Side-chain replacements in a nanobody against a thioredoxin-like protein

The target is a thioredoxin-like fold domain-containing protein from the Parcubacteria group.

Target sequence: MAVVLQEISVPGCVDCARFKKLWVEKLSKEFSDAQFEEISAIEPEGQELVARHGIMASPGIVINGELFSVGPVNEKALREKLKRSSNNE

Starting nanobody, numbered sequentially along the chain: QVQLVESGGGSVQPGESLRLSCQASGRIFRYATMAWYRQAPGKQRELVARISANGGTDYGDSAWGRFTISRDNTRNTVYLQMTSLNVEDTAVYYCNGEFGFLNVPGFSLEYWGRGTQVTVSS

In silico complex, binder last:
């Protein structure tokens, strides 16, 4: 199955904007089969994910249902996680 | 949705005690400030007690000296021990949870339970 990445964003979140740029300009091209979903914490689905995973810093990054990180995103760590998830289908 | 589920309400006589419980779902409980509010008929909702993630407590004027808030992070549960109840304590009691984001100051999410009825009458 394709990798599913959910980004839980918060209004006014600078680190969320930085991640969105990283995804659009680099990672989406490198991982073209990955599905990306941006979910706002103010929407019901976002509120549920925040509570479920304990997302106390934004963005929250959830990959195939597992919390990967909260707060500023580490590009190298995320790339490695995406490679592993794509290979372990 | 995140669920906060209250229990322990009921009818009691003046002078008696009750303990309310609020069970929270999800991993956020450990980081949230939890609170009890109440609303009596015809009155505004008011703070009864609040407990921060690290255990600091704050009490509304009506609860001072009679009610104790506590939390059990292993059970994801917050409690309100109420003693020396009187008829003015009759209300629906609501569990509340609030949590913020470390890197987005001034923004927080707030969650409410459906409430549990406490009735004090002779």
């Amino acid at each position: 199955m394709a990798v599913v990445l959910q980004e839980i964003s918060v209004p006014g979140c600078v680190d969320c904007a930085r991640f969105k740029k990283l995804w659009v300009e680099k990672l989406s091209k490198e991982f073209s089969d990955a599905q990306f979903e941006e979910i706002s914490a103010i929407e019901p689905e976002g509120q549920e994910l925040v509570a479920r995973h304990g997302i106390m810093a934004s963005p929250g990054i959830v990959i195939n249902g597992e919390l990967f990180s909260v707060g500023p995103v580490n590009e190298k760590a995320l790339r490695e996680k995406l490679k592993r998830s794509s290979n372990n289908e | 949705q995140v669920q906060l589920v209250e229990s322990g309400g009921g009818s009691v006589q003046p002078g008696e005690s009750l303990r309310l419980s609020c069970q929270a779902s999800g991993r956020i409980f450990r980081y949230a400030t939890m609170a009890w509010y109440r609303q009596a008929p015809g009155k505004q909702r008011e703070l009864v007690a609040r407990i921060s993630a690290n255990g600091g407590t704050d009490y509304g004027d009506s609860a001072w000296g009679r009610f104790t808030i506590s939390r059990d992070n292993t059970r994801n549960t917050v409690y309100l021990q109420m003693t020396s109840l009187n008829v003015e304590d009759t209300a629906v009691y609501y569990c509340n949870g609030e949590f913020g984001f470390l890197n987005v100051p001034g923004f927080s999410l707030e969650y409410w339970g459906r409430g549990t009825q406490v009735t004090v009458s002779s």

All structures and binding effects here are computed, not measured.

Modeling suggests that with F99->D the binder loses much of its affinity. In the starting design, our first template, F99 of the CDR3 loop rests against target V50 and M56. The variant has no reliable predicted pose, but a charged carboxylate probably suits these nonpolar neighbors poorly.

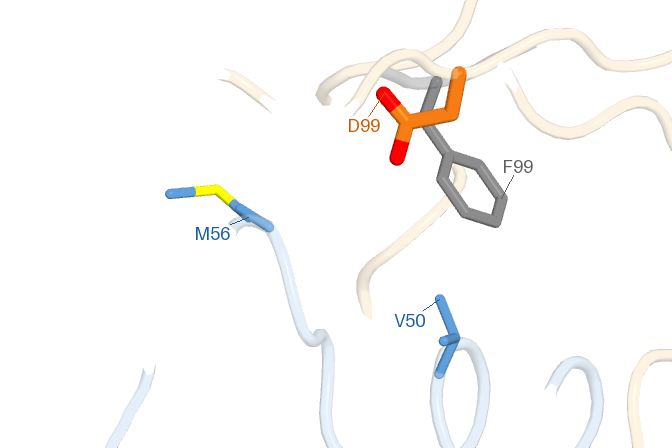
F99->D beside target V50 and M56, with the old side chain gray, the new one orange and target residues blue. Each close-up shows one of several predicted models, with close polar atoms joined by dashes; the discussion ignores those that don't recur across predictions.

If the binder takes on I28->V, its engagement with the target will likely be preserved. This CDR1 residue keeps its packing and backbone hydrogen bond with target A51, though the shorter valine no longer reaches target V50. With nothing gained, the template keeps I28.

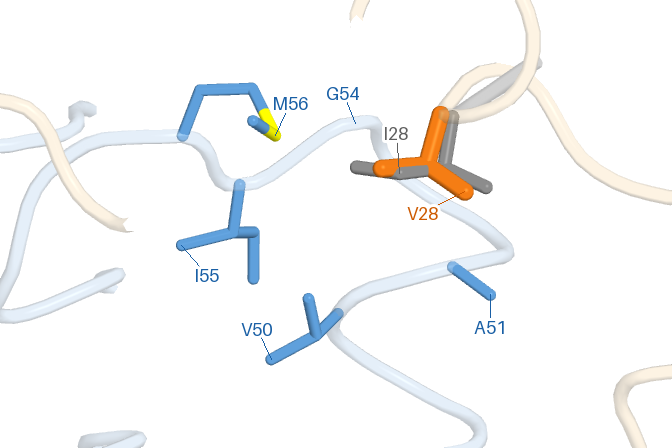
I28->V near target V50, A51 and G54.

The L102->F variant is predicted to bind about as well as the template. Either residue at this CDR3 position lies against target M56 and makes a backbone-to-backbone hydrogen bond with it, a bond that needs no particular side chain. L102 stays.

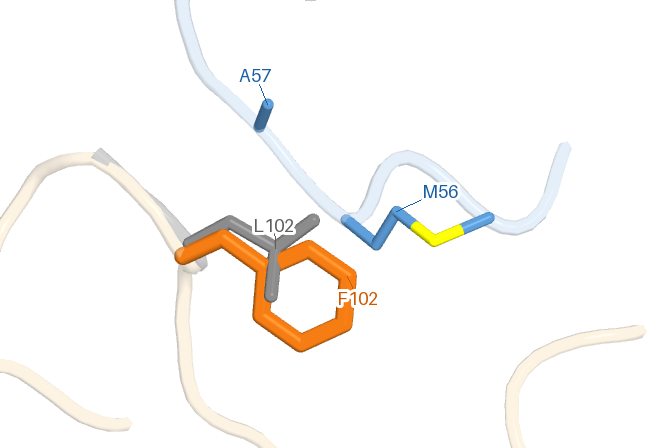
L102->F beside target M56 and A57.

For G100->I + N103->Q + V104->F, all in CDR3, predicted binding is far worse. In the template, G100 grazes target M56, N103 hydrogen-bonds to target D15 and the S58 backbone, and V104 meets target V10 and C13. Enlarging all three may crowd the loop, but no dependable pose emerges to show where.

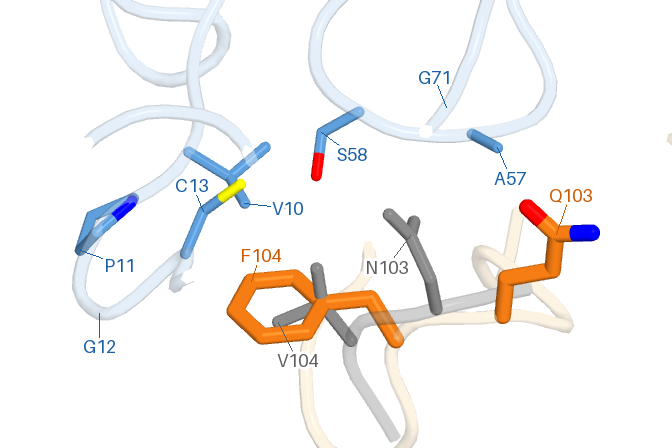
V104->F and N103->Q near target V10, C13, A57 and S58.

Modeling suggests that F101->Y + N103->K + F107->L causes a large loss of affinity. In the template's CDR3, F101 sits among target V10, V50, I55 and A57, while F107 covers target V10, P11 and I42. The variant cannot be placed with confidence. A hydroxyl in nonpolar surroundings, a lysine too long for asparagine's hydrogen bonds, or the missing ring at 107 could each contribute.

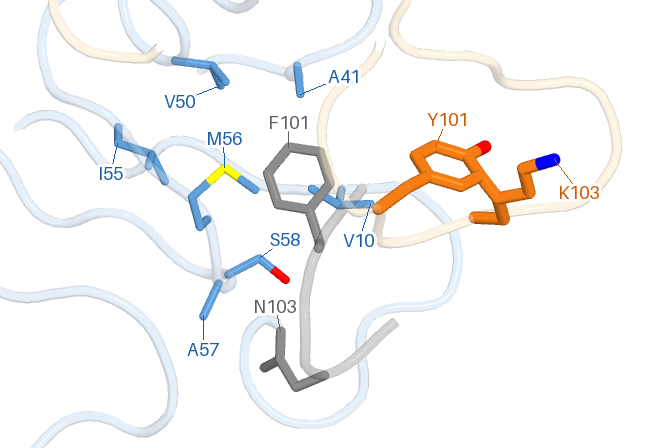
F101->Y and N103->K laid onto the template's pose, near target V10, V50, I55 and S58.

With F99->L + N103->S + V104->F, engagement will likely be impaired. The pose is again uncertain. Serine may be too short to bridge target D15 and S58, and phenylalanine too bulky beside target V10 and C13. The effect of trimming binder residue 99 cannot be separated from theirs.

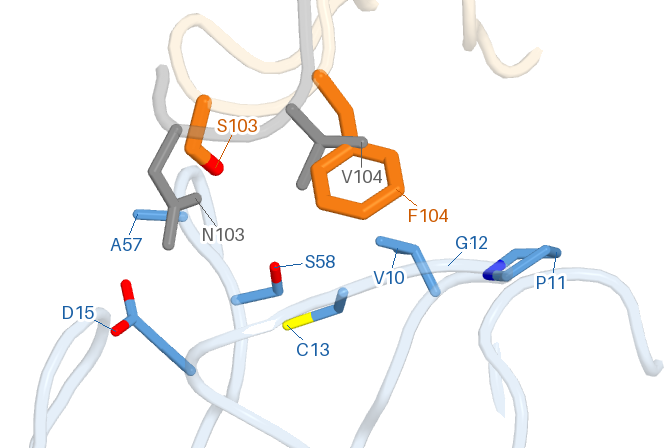
V104->F and N103->S near target V10, C13, D15 and S58.

The F107->M variant has roughly unchanged predicted binding. Methionine keeps the contact with target V10 but gives up P11 and I42. Binder L109 picks up target I42, perhaps compensating, while binder F101 loses target I55. The template retains F107.

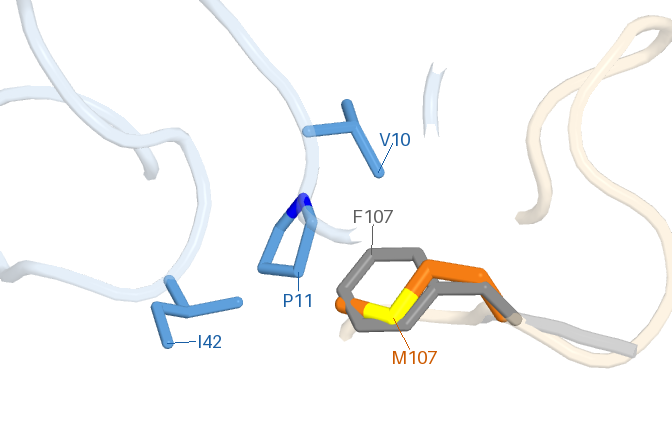
F107->M beside target V10, P11 and I42.

For G100->L + L102->I + N103->Q, the interface is expected to bind far worse. No trustworthy pose is found. Losing glycine's flexibility and adding a beta-branched residue might distort the backbone that pairs with target M56, and glutamine may overshoot asparagine's hydrogen-bond partners.

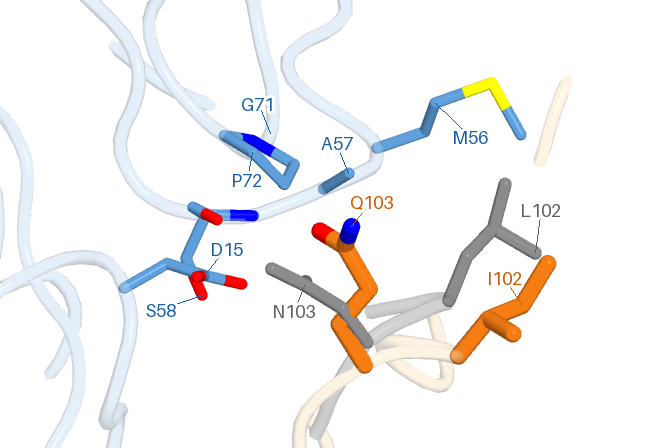
N103->Q and L102->I near target D15, M56, A57 and S58.

Modeling suggests that with E110->D the binder gains affinity. E110 in CDR3 has no lasting target contact, and the shorter aspartate only brushes target Q47. Binder L109 gains packing against target I42, while binder Q1, V2 and R27 lose contacts with target E48, A51 and H53, respectively. These shifts do not clearly explain the gain. The variant becomes the template.

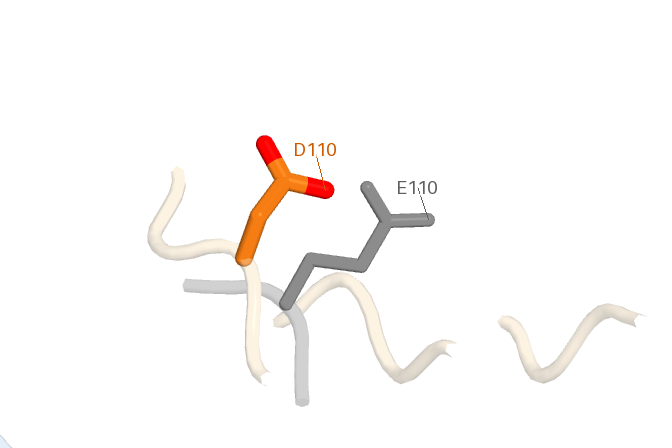
E110->D, with no target residue close enough to draw.

If this template takes on I28->L + F101->I + Y111->F, engagement will likely be severely impaired. L28 adds target V50 to the A51 and G54 contacts that I28 now makes. I101 loses target V50 and I55 while gaining M56 and S58. In the framework, F111 still touches target Q47 but lacks the hydroxyl to bond with its backbone. The losses at 101 and 111 are plausible causes, though neither is isolated.

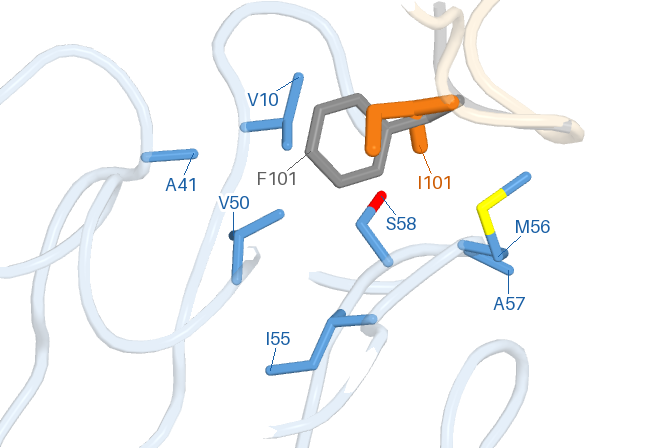
F101->I among target V10, V50, I55, M56 and A57.

The I28->V variant of this template shows diminished predicted binding. Valine packs against target A51 and bonds to its backbone but loses target G54, and binder L109 slips off target I42. A replacement that is neutral in one template can thus be costly in another. I28 stays.

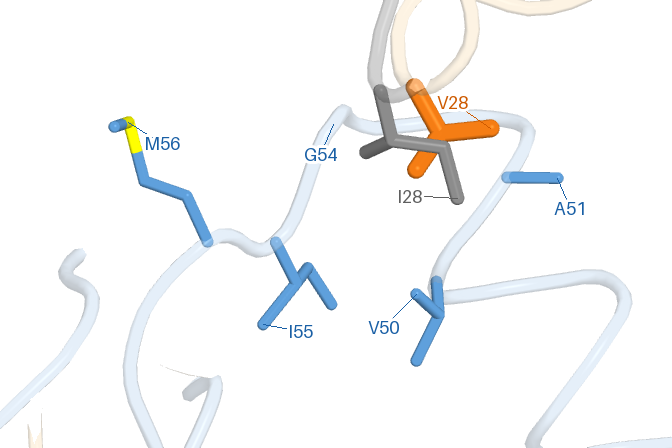
I28->V near target A51, G54 and M56.

For I28->S + N103->L + Y111->Q, the interface is predicted to bind far worse. The pose is too uncertain to read new contacts from. Leucine cannot make asparagine's side-chain hydrogen bonds to target D15 and S58, serine offers little surface to target A51 and G54, and glutamine lacks the ring that rests on target Q47. Any of these could matter.

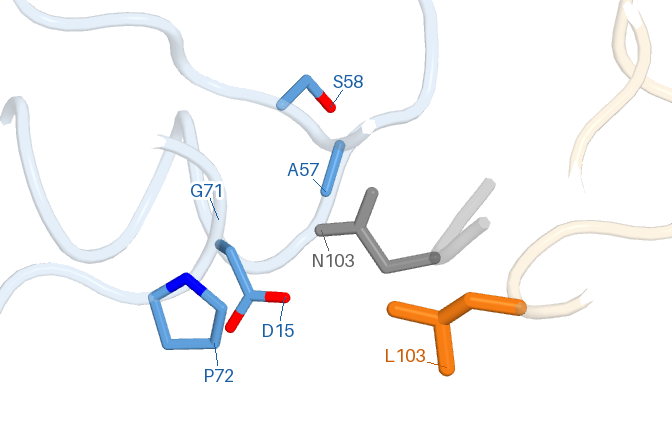
N103->L laid onto the template's pose, near target D15, A57 and S58.

Modeling suggests that with L102->F the current template loses affinity. The contacts with target M56 persist, but binder I28 loses target G54 and binder L109 loses target I42, while binder R27 gains target H53. I28->V shows these same shifts on this template, so the cost may lie in how the whole binder sits. L102 is kept.

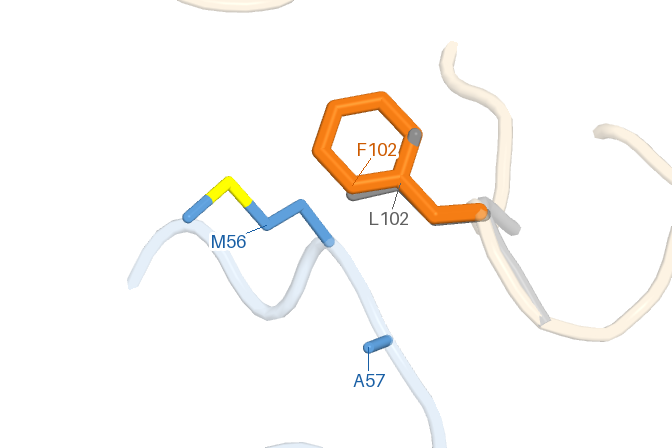
L102->F beside target M56 and A57.

If the binder takes on I28->V + G56->D + F99->L, its engagement will likely be enhanced. V28 keeps target G54 and trades target A51 for M56, while L99 leaves target M56 and only skims V50. Binder D56, in CDR2, has no lasting target contact, like the glycine before it. Packing on target M56 also passes from binder L102 to F101, binder Q1 meets target E48, and binder D110 gains a backbone hydrogen bond to target Q47. The smaller residues at 28 and 99 may let the loops settle differently around the target's methionine, but no single replacement can take the credit. All three enter the template.

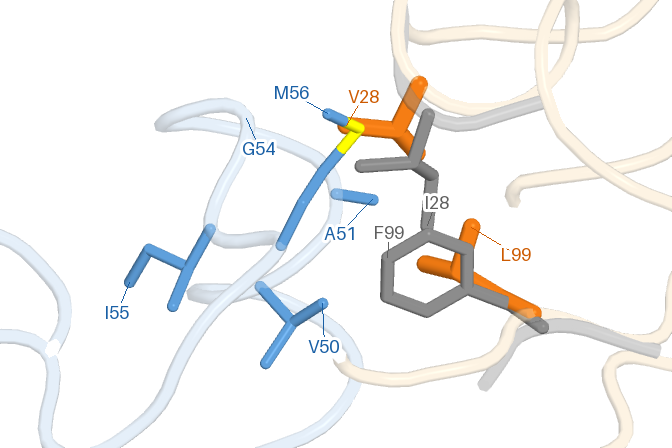
I28->V and F99->L near target V50, A51, G54 and M56.

The L102->F variant of the new template has about the same predicted binding. Phenylalanine keeps the backbone hydrogen bond with target M56 and restores packing against it, while binder Q1 loses target E48. The larger ring brings no clear benefit, so L102 remains.

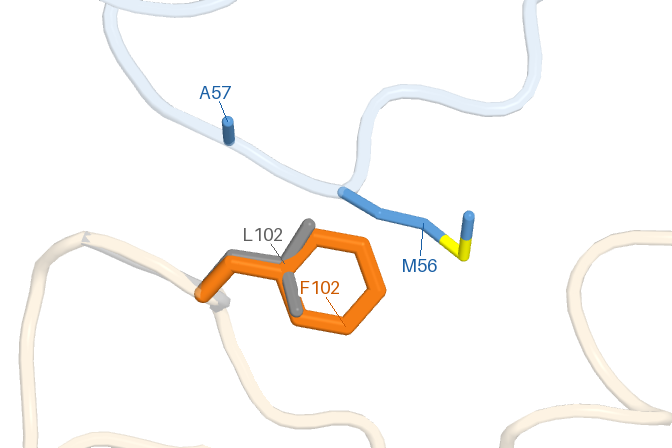
L102->F beside target M56 and A57.

For V28->I + F29->L + D58->T, the interface is expected to bind worse. In CDR1, I28 gives up target G54 and M56 and only grazes A51, while L29 loses the packing that F29 has on target A51. Binder residue 58, in CDR2, makes no steady contact in either form. Binder V2 gains target E48 and A51, and binder R27 bonds to the A51 backbone, but binder Q1, L109 and D110 lose their contacts with target E48, I42 and Q47, respectively. A poorer CDR1 fit is a plausible cause, though the three replacements are not tested apart. The template stands.

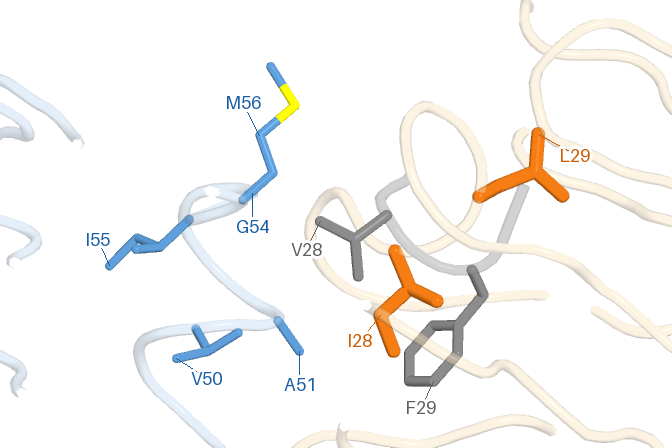
V28->I and F29->L near target A51, G54 and M56.

The best design overall carries I28->V + G56->D + F99->L + E110->D. It is predicted to bind far better than the starting nanobody, with moderate confidence in the modeled interface.

Final sequence: QVQLVESGGGSVQPGESLRLSCQASGRVFRYATMAWYRQAPGKQRELVARISANGDTDYGDSAWGRFTISRDNTRNTVYLQMTSLNVEDTAVYYCNGELGFLNVPGFSLDYWGRGTQVTVSS

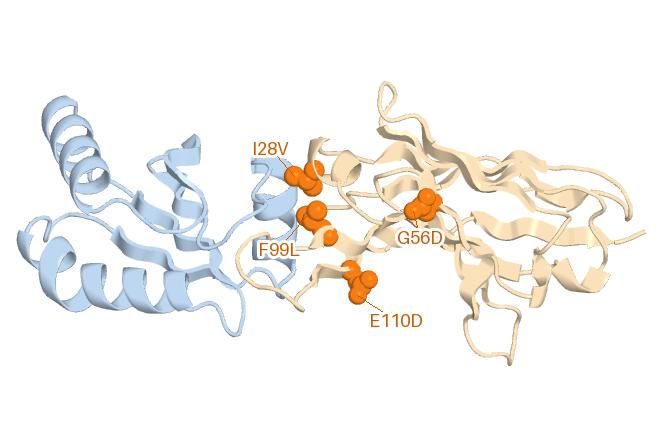
The whole final complex, with the target pale blue, the binder pale orange and the side chains that differ from the start as orange spheres.

The predictions favor a binder that covers this target's largely nonpolar patch with a hydrophobic CDR3. At its center, phenylalanine at 101 contacts target V10, V50 and the stretch from I55 to S58. Around it, a compact valine at 104 meets target V10 and C13, and leucine at 109 meets target A41, I42 and V50. Phenylalanine at 107 covers target V10, P11 and I42, although methionine is tolerated there in the starting design. In CDR1, valine at 28 and aromatic rings at 29 and 31 extend the packing over target A51, G54 and M56.

The favored polar contacts are asparagine at 103, bridging target D15 and the S58 backbone, and aspartate at 110 with tyrosine at 111, both bonding to target Q47. Residue 102 pairs its backbone with target M56 and gains nothing from a ring.

The predictions argue against a negative charge at 99. They also disfavor every variant that enlarges G100 or V104 or replaces F101, N103 or Y111, though those changes appear only in combinations. Valine at 28 and leucine at 99 each occur in both a gain and a loss, so they are best judged together with the replacements that accompany them.